Biochemist: The target is Protease II from Enterobacteriaceae, possibly just one domain of it, and the binder is a nanobody. What chemical problem does this site pose?

Structural biologist: It is a mixed surface. Strands present tyrosines, valines and an isoleucine, which want nonpolar cover, but arginine and lysines sit among them and want negative charge. A polar loop edge adds an asparagine. A binder has to bury the greasy part without stranding the charges. Everything here, poses and binding changes alike, comes from a computational model's scoring of predicted interfaces; nothing was measured at the bench.

Biochemist: These are the starting sequences, numbered sequentially along each chain rather than by an antibody scheme.

Target: MGGMAITPDNTIMALAEDFLSRRQYGIRFRNLETGNWYPELLDNVEPSFVWANDSWTFYYVRKHPVTLLPYQVWRHAIGTPASQDKLIYEKKTIPITSACIKRPRSTM

Starting nanobody: QVQLVESGGGLVQAGGSLRLSCAASGATSIGIVDTWFRQAPGKEREFVAAVESIGGDTTYLPSVKGRFTISRDNAKNTVYLQMSSLKPEDTAVYYCGGIYLDLDDYGALEKYWGQGTQVTVSS

In silico complex, binder last:
Amino acid sequence: MGGMAITPDNTIMALAEDFLSRRQYGIRFRNLETGNWYPELLDNVEPSFVWANDSWTFYYVRKHPVTLLPYQVWRHAIGTPASQDKLIYEKKTIPITSACIKRPRSTM
Amino acid sequence: QVQLVESGGGLVQAGGSLRLSCAASGATSIGIVDTWFRQAPGKEREFVAAVESIGGDTTYLPSVKGRFTISRDNAKNTVYLQMSSLKPEDTAVYYCGGIYLDLDDYGALEKYWGQGTQVTVSS
């Protein structure tokens, strides 16, 4: 289990697990009032996510398929297909020769 | 970690205007959703407005729609609430908060809240 979050109104649980044994997390949702699982699966995610205060909107992080670093934040409305999720933020691609990598300053 | 600092509160006469500011510190942190809430004495905390960082989608409490405008200055990592046509009913402590992504902390996505700023609207 990679993490769990419950809506502010305590009606829905988000659960992150490695469902596909691909070393990638997937998120499923359970209705805590009925005990039933919602049908959608959010895949290729970091186990970093939060519920909005409306208890219906869910924000989650996806990894870049090559670098495996967090690069996108998406919005999901519960009970809708994952294909309808909205991209909220994406880290811009920077050419490798132009990348500025900040190194921590060492104390002598 | 993200720290949020509200400013711009004060006393204003009905019909007046104020602009609240909320500055987020933590230079590597990206605001995903910025939100203003308010709480008047003896009442529950009430959602006021929210804005998403990409696309600019906004949501407003119906009683403030048309009078309040939420906006974001990404260069300053600051969110604003422009309040106009203020009414005594708008008197409350106003809190900024939001959902933030910390790119230097393994992509942590977490909620943060400020300590609030008082807005008082006199009749």
């Amino acid at each position: 289990m990679g993490g769990m979050a419950i809506t502010p109104d305590n009606t829905i649980m988000a659960l992150a697990e490695d469902f596909l044994s691909r070393r990638q997390y997937g998120i499923r949702f359970r209705n805590l009032e009925t005990g039933n699982w919602y049908p959608e699966l959010l895949d290729n995610v970091e186990p970093s996510f939060v519920w909005a205060n409306d208890s219906w909107t869910f924000y989650y992080v996806r990894k870049h398929p090559v670098t495996l670093l967090p690069y996108q934040v998406w919005r999901h409305a519960i009970g809708t297909p994952a294909s309808q999720d909205k991209l909220i933020y994406e880290k811009k691609t920077i050419p490798i020769t132009s990348a500025c990598i900040k190194r921590p300053r060492s104390t002598m | 970690q993200v720290q949020l600092v509200e400013s711009g509160g004060g006393l204003v006469q009905a019909g007046g205007s104020l602009r609240l500011s909320c500055a987020a510190s933590g230079a590597t942190s990206i605001g995903i959703v910025d939100t203003w809430f308010r709480q008047a004495p003896g009442k529950e905390r009430e959602f006021v407005a929210a804005v998403e960082s990409i696309g600019g989608d906004t949501t407003y409490l119906p009683s403030v729609k048309g009078r309040f405008t939420i906006s974001r200055d990404n260069a300053k990592n600051t969110v604003y609430l422009q309040m106009s046509s203020l009414k005594p009913e708008d008197t409350a402590v106003y809190y900024c908060g939001g959902i933030y992504l910390d790119l230097d902390d393994y992509g942590a996505l977490e909620k943060y809240w400020g300590q609030g700023t008082q807005v008082t609207v006199s009749s």

Biochemist: Begin in CDR2, with I to W at position 54. The isoleucine packs against the target's I88 and Y89. Does the change strengthen how the binder holds onto the target?

Structural biologist: Yes, predicted binding improves, and W54 joins the baseline. In the model the tryptophan rests on Y89 alone. Its larger surface probably covers that tyrosine better than isoleucine did.

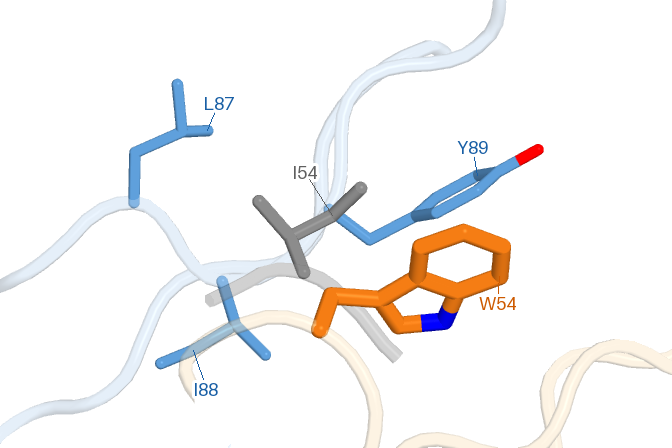
I to W at position 54, with the old side chain in gray, the new one in orange and the target's L87, I88 and Y89 in blue. These views use one predicted model apiece and draw its polar contacts as dashes; only those that persist from model to model count as bonds in the text.

Biochemist: Next, V to G at position 33 in CDR1, where the valine packs on the target's Y59. What is the net effect on binding?

Structural biologist: A net loss, by prediction, so V33 stays. Glycine makes no steady contact with the target. The binder's K111 gains packing on V50, while I32 loses Y89. The likely reason is simple: glycine has no side chain to offer Y59.

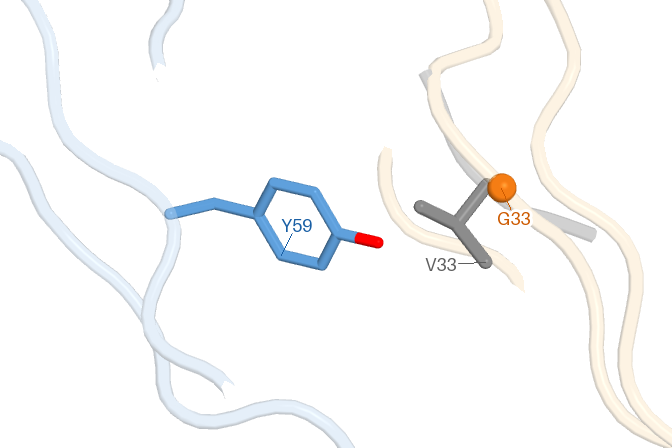
V to G at position 33, beside the target's Y59.

Biochemist: Back to position 54, W to R. The tryptophan covers Y89, and the site already carries positive charge. How should this mutant be ranked against the baseline?

Structural biologist: Level with it, in the model's estimate, so W54 is kept. R54 packs on both I88 and Y89. The carbon chain of arginine can cover nonpolar surface, which may make up for the lost aromatic ring.

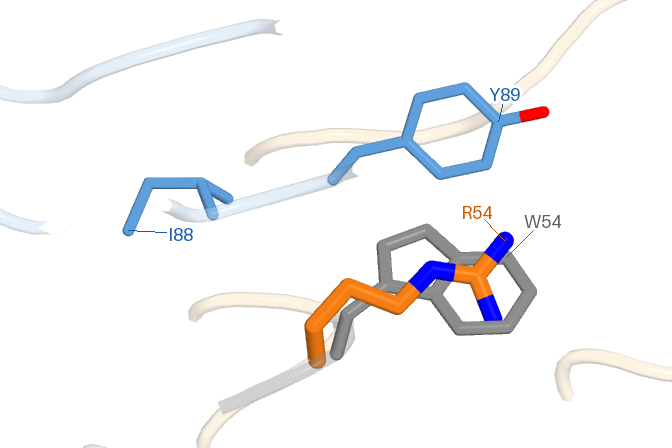
W to R at position 54, near the target's I88 and Y89.

Biochemist: And W to Y at position 54, again starting from a tryptophan on Y89? Is it true that this would leave binding unaffected?

Structural biologist: Yes, essentially unaffected as predicted, and the baseline doesn't move. Y54 still packs on Y89. It is smaller than tryptophan but still a sizeable aromatic, which seems to be enough.

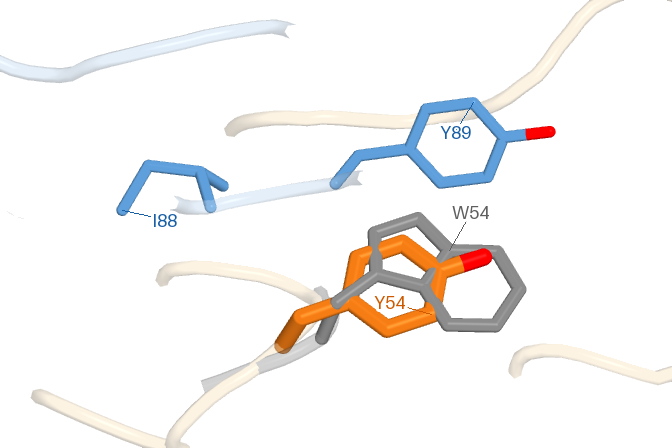
W to Y at position 54, near the target's I88 and Y89.

Biochemist: Now a double mutant in CDR3: L to A at position 109 and K to A at position 111. L109 packs on V50, Y59, Y60, V61 and V73, and its backbone hydrogen-bonds to S48. The K111 side chain hydrogen-bonds to N53 and to the backbone of W51. Does the pair do anything to binding at all?

Structural biologist: Yes, it weakens it severely in the prediction, and both original residues stay. The model can't settle on a trustworthy placement, so there are no new contacts to read. Alanine is too small to replace either side chain, but the two losses can't be told apart here.

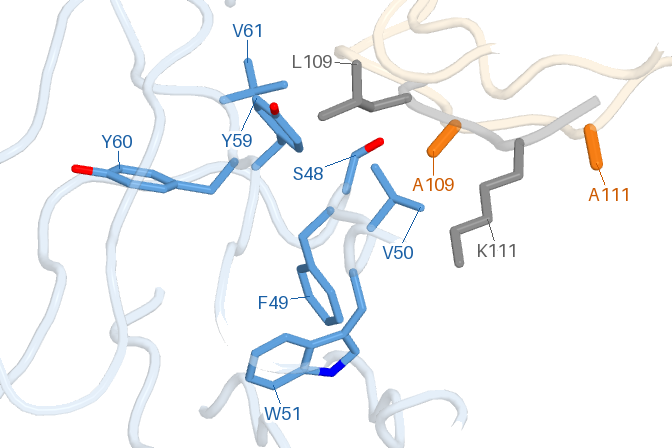
L to A at position 109 and K to A at position 111, with the target's S48 to W51 and Y59 to V61.

Biochemist: I to D at position 32, in CDR1. The isoleucine packs on Y59, V73 and Y89. Does this change strengthen the hold?

Structural biologist: No, predicted binding gets much weaker, and I32 remains. Again the pose can't be trusted. Putting a negative charge where isoleucine met mostly nonpolar surface is the probable cause.

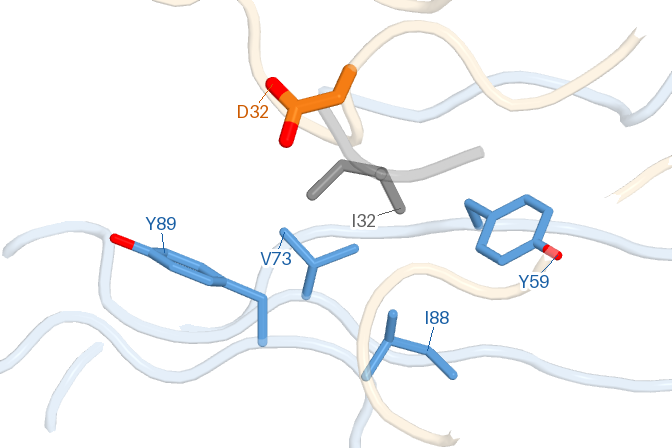
I to D at position 32, laid onto the earlier design's pose, with the target's Y59, V73, I88 and Y89.

Biochemist: Consider L109 by itself, changed to P. The leucine has that broad nonpolar contact and the backbone hydrogen bond to S48. What is the net effect?

Structural biologist: A net loss is predicted, so the leucine is kept. P109 packs only on S48, F49 and V50, and the hydrogen bond is gone. L103 picks up Y71, Y89 and K91, but I32 loses Y89, and L101 loses both V73 and Y89. Proline is compact and rigid, so it probably can't fill leucine's place.

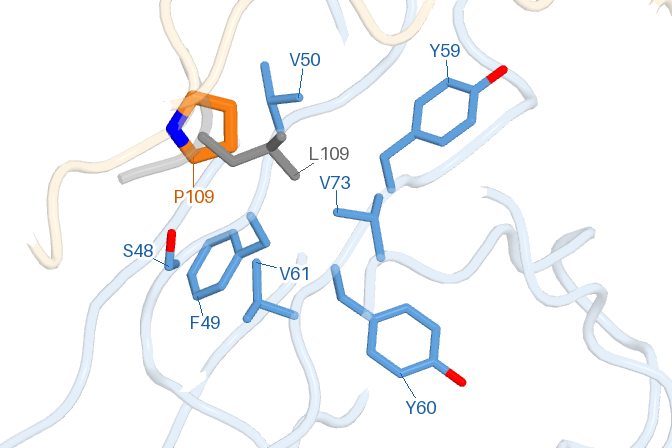
L to P at position 109, with the target's S48 to V50, Y59 to V61 and V73.

Biochemist: Another pair: V to M at position 33 and G to D at position 107. V33 packs on Y59, and G107 offers S48 a backbone hydrogen bond. Where does this mutant rank?

Structural biologist: Above the baseline, by prediction, and both changes are carried forward. M33 still packs on Y59. D107 keeps the backbone bond to S48, packs on P70 and forms a salt bridge with K91, while W54 gains I88. The new pairing of opposite charges is a plausible source of the gain, but the methionine came along with it, so neither change can claim the credit.

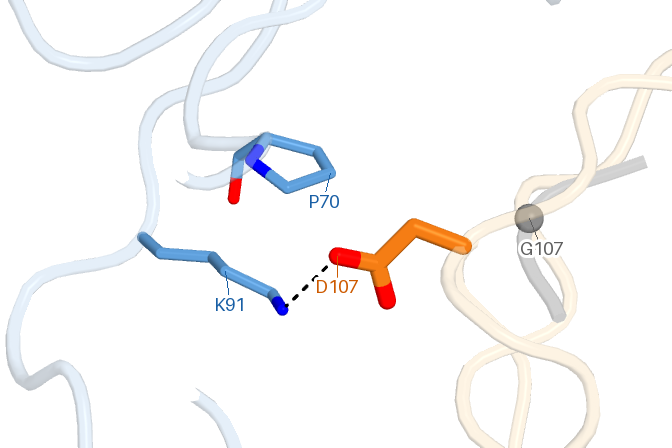
G to D at position 107, near the target's P70 and K91.

Biochemist: With that as the baseline, take I to M at position 32 plus Y to F at position 106. I32 packs on Y59, V73 and Y89; Y106 touches only the binder's own K102. Would binding be unaffected?

Structural biologist: No, it is predicted to drop sharply, and neither change is kept. The contacts look generous: M32 packs on Y59, V73 and I88 with a backbone hydrogen bond to Y59, and F106 spreads over V61, P70 to V73, Y89 and K91. Yet W54 loses Y89, D57 loses its salt bridge with R75, and D107 loses K91. Those lost charge pairs may outweigh the added packing, though the pair doesn't show which change is to blame.

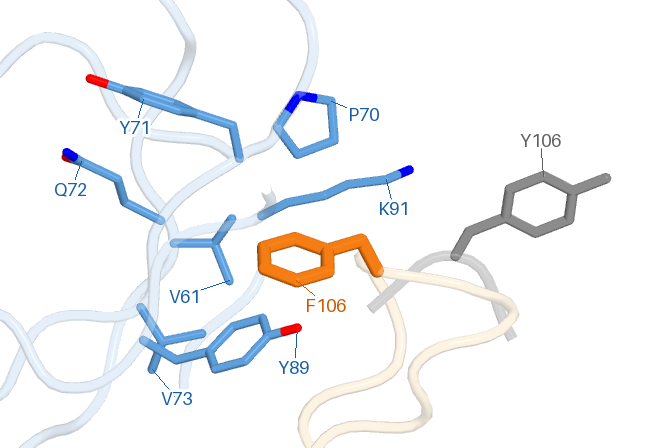
Y to F at position 106, with the old binder laid onto the new pose and the target's V61, P70 to V73, Y89 and K91.

Biochemist: A gentler one: I to V at position 30, where the isoleucine sits on Y89. Does it do anything to binding?

Structural biologist: Not really; the prediction is neutral, and I30 stays. V30 keeps the contact with Y89. The two side chains are both nonpolar and close in size, so little has changed chemically.

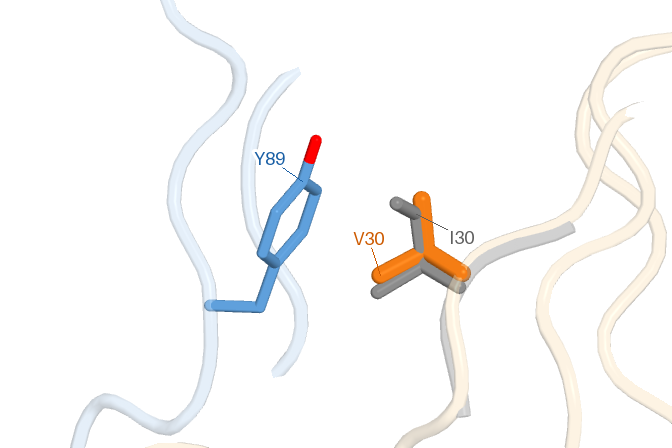
I to V at position 30, beside the target's Y89.

Biochemist: L to F at position 109, then. The leucine's contacts are as before: S48 through the backbone, and V50, Y59, Y60, V61 and V73 through packing. Does an aromatic strengthen the hold?

Structural biologist: No, predicted binding weakens, and L109 stays. F109 packs on S48, F49, V50, Y59 and V61 but loses the backbone bond to S48. L103 gains Y89, while D107 loses its salt bridge with K91. The ring's extra bulk probably disturbs a place that suits leucine.

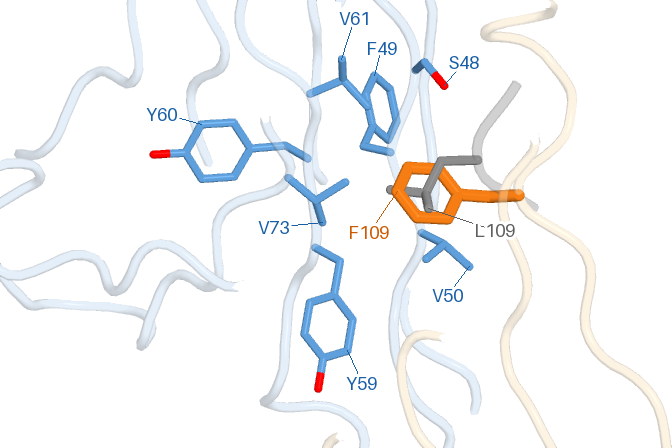
L to F at position 109, with the target's S48 to V50, Y59 to V61 and V73.

Biochemist: K to Y at position 111. The lysine packs on V50 and hydrogen-bonds to N53 and to the backbone of W51. What is the net effect of giving those up for a tyrosine?

Structural biologist: A net gain, as modelled, and Y111 enters the baseline. The tyrosine keeps a hydrogen bond to N53 and packs on that residue too, but loses V50 and the W51 backbone. It may help that tyrosine combines a polar group with a broad ring, so one residue can do both jobs at N53.

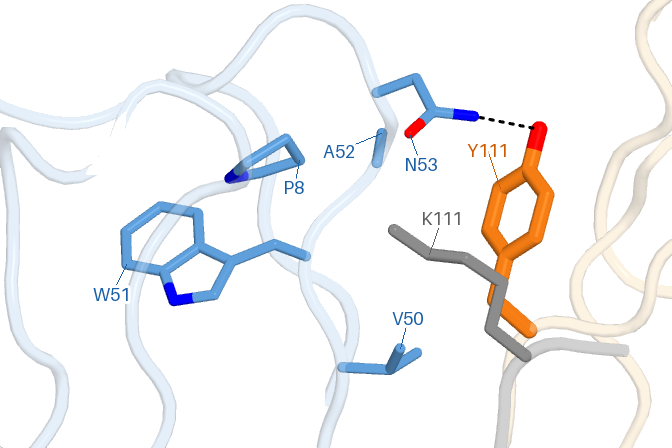
K to Y at position 111, with the target's P8 and V50 to N53.

Biochemist: I to Y at position 99, also in CDR3. The isoleucine packs on V50 and Y59. How does this mutant rank?

Structural biologist: Far below the baseline in the prediction, so I99 is retained. The whole pose shifts, leaving Y99 only a marginal contact with Y89. Tyrosine is bulkier and more polar than isoleucine, and probably can't be accommodated in the original arrangement.

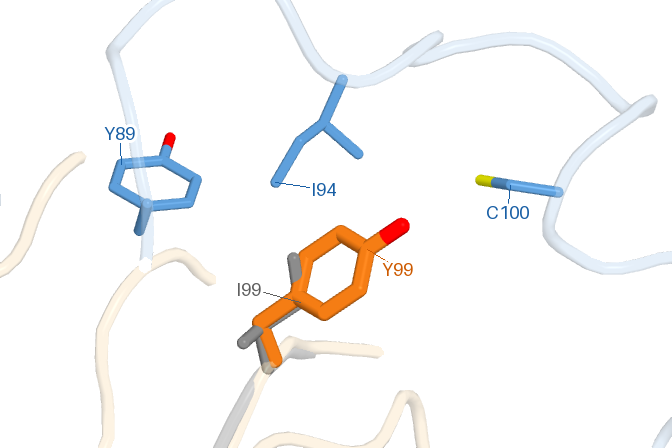
I to Y at position 99, with the old binder laid onto the new pose and the target's Y89, I94 and C100.

Biochemist: Two small changes together: I to L at position 30 and A to G at position 108. I30 packs on Y89, and A108 makes only slight contact with S48. Would binding be unaffected?

Structural biologist: No, a large drop is predicted, and the baseline stands. The changed residues keep their old contacts. The differences lie nearby: Y106 gains P70 and K91, L101 loses V73, and D107 loses both P70 and its salt bridge with K91. Glycine's flexibility might loosen the loop, but the two changes weren't separated.

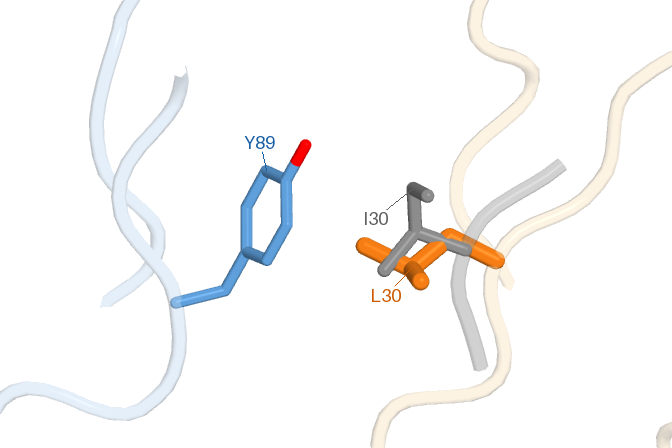
I to L at position 30, beside the target's Y89.

Biochemist: L to N at position 101, where the leucine packs on V73 and Y89. Does that do anything?

Structural biologist: Yes, it weakens predicted binding greatly, and L101 is kept. N101 has only a faint contact with V73. A polar side chain is a poor match for this largely nonpolar patch.

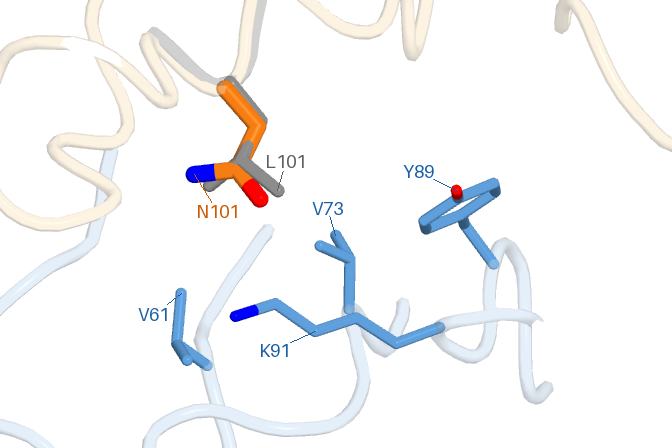
L to N at position 101, with the target's V61, V73, Y89 and K91.

Biochemist: L to F at position 109 again, now with Y111 in the baseline. The leucine still has its backbone bond to S48 and its packing on V50, Y59, Y60, V61 and V73. Is the hold any stronger in this setting?

Structural biologist: No, it is predicted to be far weaker, and the leucine stays. This time the model gives no dependable pose, so the contacts can't explain the result. Excess bulk remains a reasonable suspicion.

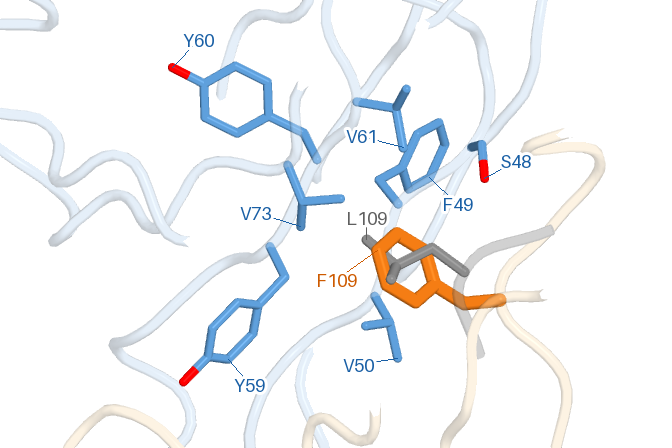
L to F at position 109 in the Y111 background, with the target's S48 to V50, Y59 to V61 and V73.

Biochemist: E to W at position 52, in CDR2. The glutamate hydrogen-bonds to Y59, packs on R75 and forms salt bridges with R75 and K86. What is the net effect?

Structural biologist: A large net loss, by prediction, so E52 stays. No reliable pose emerges. Tryptophan has no negative charge to answer R75 and K86, which is the likeliest problem.

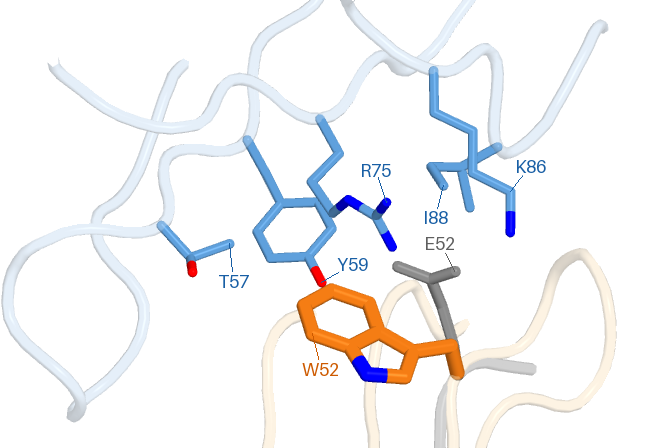
E to W at position 52, laid onto the earlier design's pose, with the target's T57, Y59, R75, K86 and I88.

Biochemist: M to V at position 33 together with L to F at position 101. M33 packs on Y59, and L101 on V73 and Y89. Where does this pair rank?

Structural biologist: Below the baseline, as predicted, and neither change is adopted. V33 still packs on Y59, and F101 reaches V61, V73, Y89 and K91. The contacts don't explain the loss, and the pair doesn't reveal which change causes it.

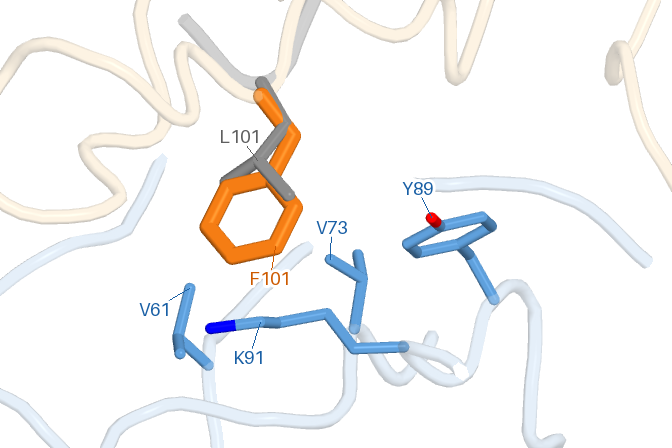
L to F at position 101, with the target's V61, V73, Y89 and K91.

Biochemist: So which design stands at the end?

Structural biologist: The one carrying W54, M33, D107 and Y111. It is predicted to bind far better than the start, with a confident modelled interface, though whether it really binds is unknown.

Final design: QVQLVESGGGLVQAGGSLRLSCAASGATSIGIMDTWFRQAPGKEREFVAAVESWGGDTTYLPSVKGRFTISRDNAKNTVYLQMSSLKPEDTAVYYCGGIYLDLDDYDALEYYWGQGTQVTVSS

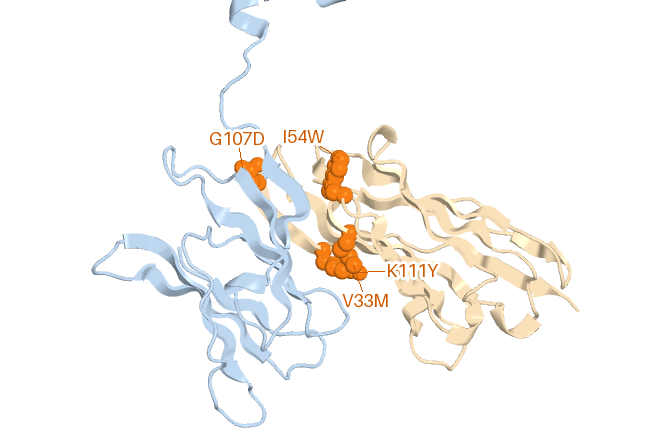
The whole final complex, with the target in pale blue, the binder in pale orange and the side chains that differ from the start as orange spheres.

Biochemist: What, then, does this target want from a binder?

Structural biologist: The predictions favor a nonpolar core with charges placed around it. Leucine at position 109 is central: proline and phenylalanine both lose there, and alanine fails alongside a second change. Isoleucine at 99 and leucine at 101 also look valuable, since tyrosine at 99 and asparagine at 101 cost a great deal. Position 32 wants a nonpolar side chain and rejects aspartate; methionine there was tried only with another change. Position 33 needs a real side chain facing Y59, but whether methionine beats valine is unresolved.

Biochemist: And the edges?

Structural biologist: Position 54 favors something larger than isoleucine, with tryptophan, tyrosine and arginine about equal. Position 30 accepts isoleucine or valine. Tyrosine at 111 suits N53 better than lysine does. For the basic residues, keep glutamate at 52 facing R75 and K86. D57 also pairs with K86 in the final model, though it was never varied. Aspartate at 107 facing K91 looks promising, with the caveat that it arrived with M33.

Biochemist: What should a designer avoid?

Structural biologist: Polar or charged groups in the nonpolar core, extra bulk at 99 or 109, and the loss of the acid at 52. Be wary, too, of counting contacts: F106 and F101 each touched more of the target, in mutants that were predicted to bind worse.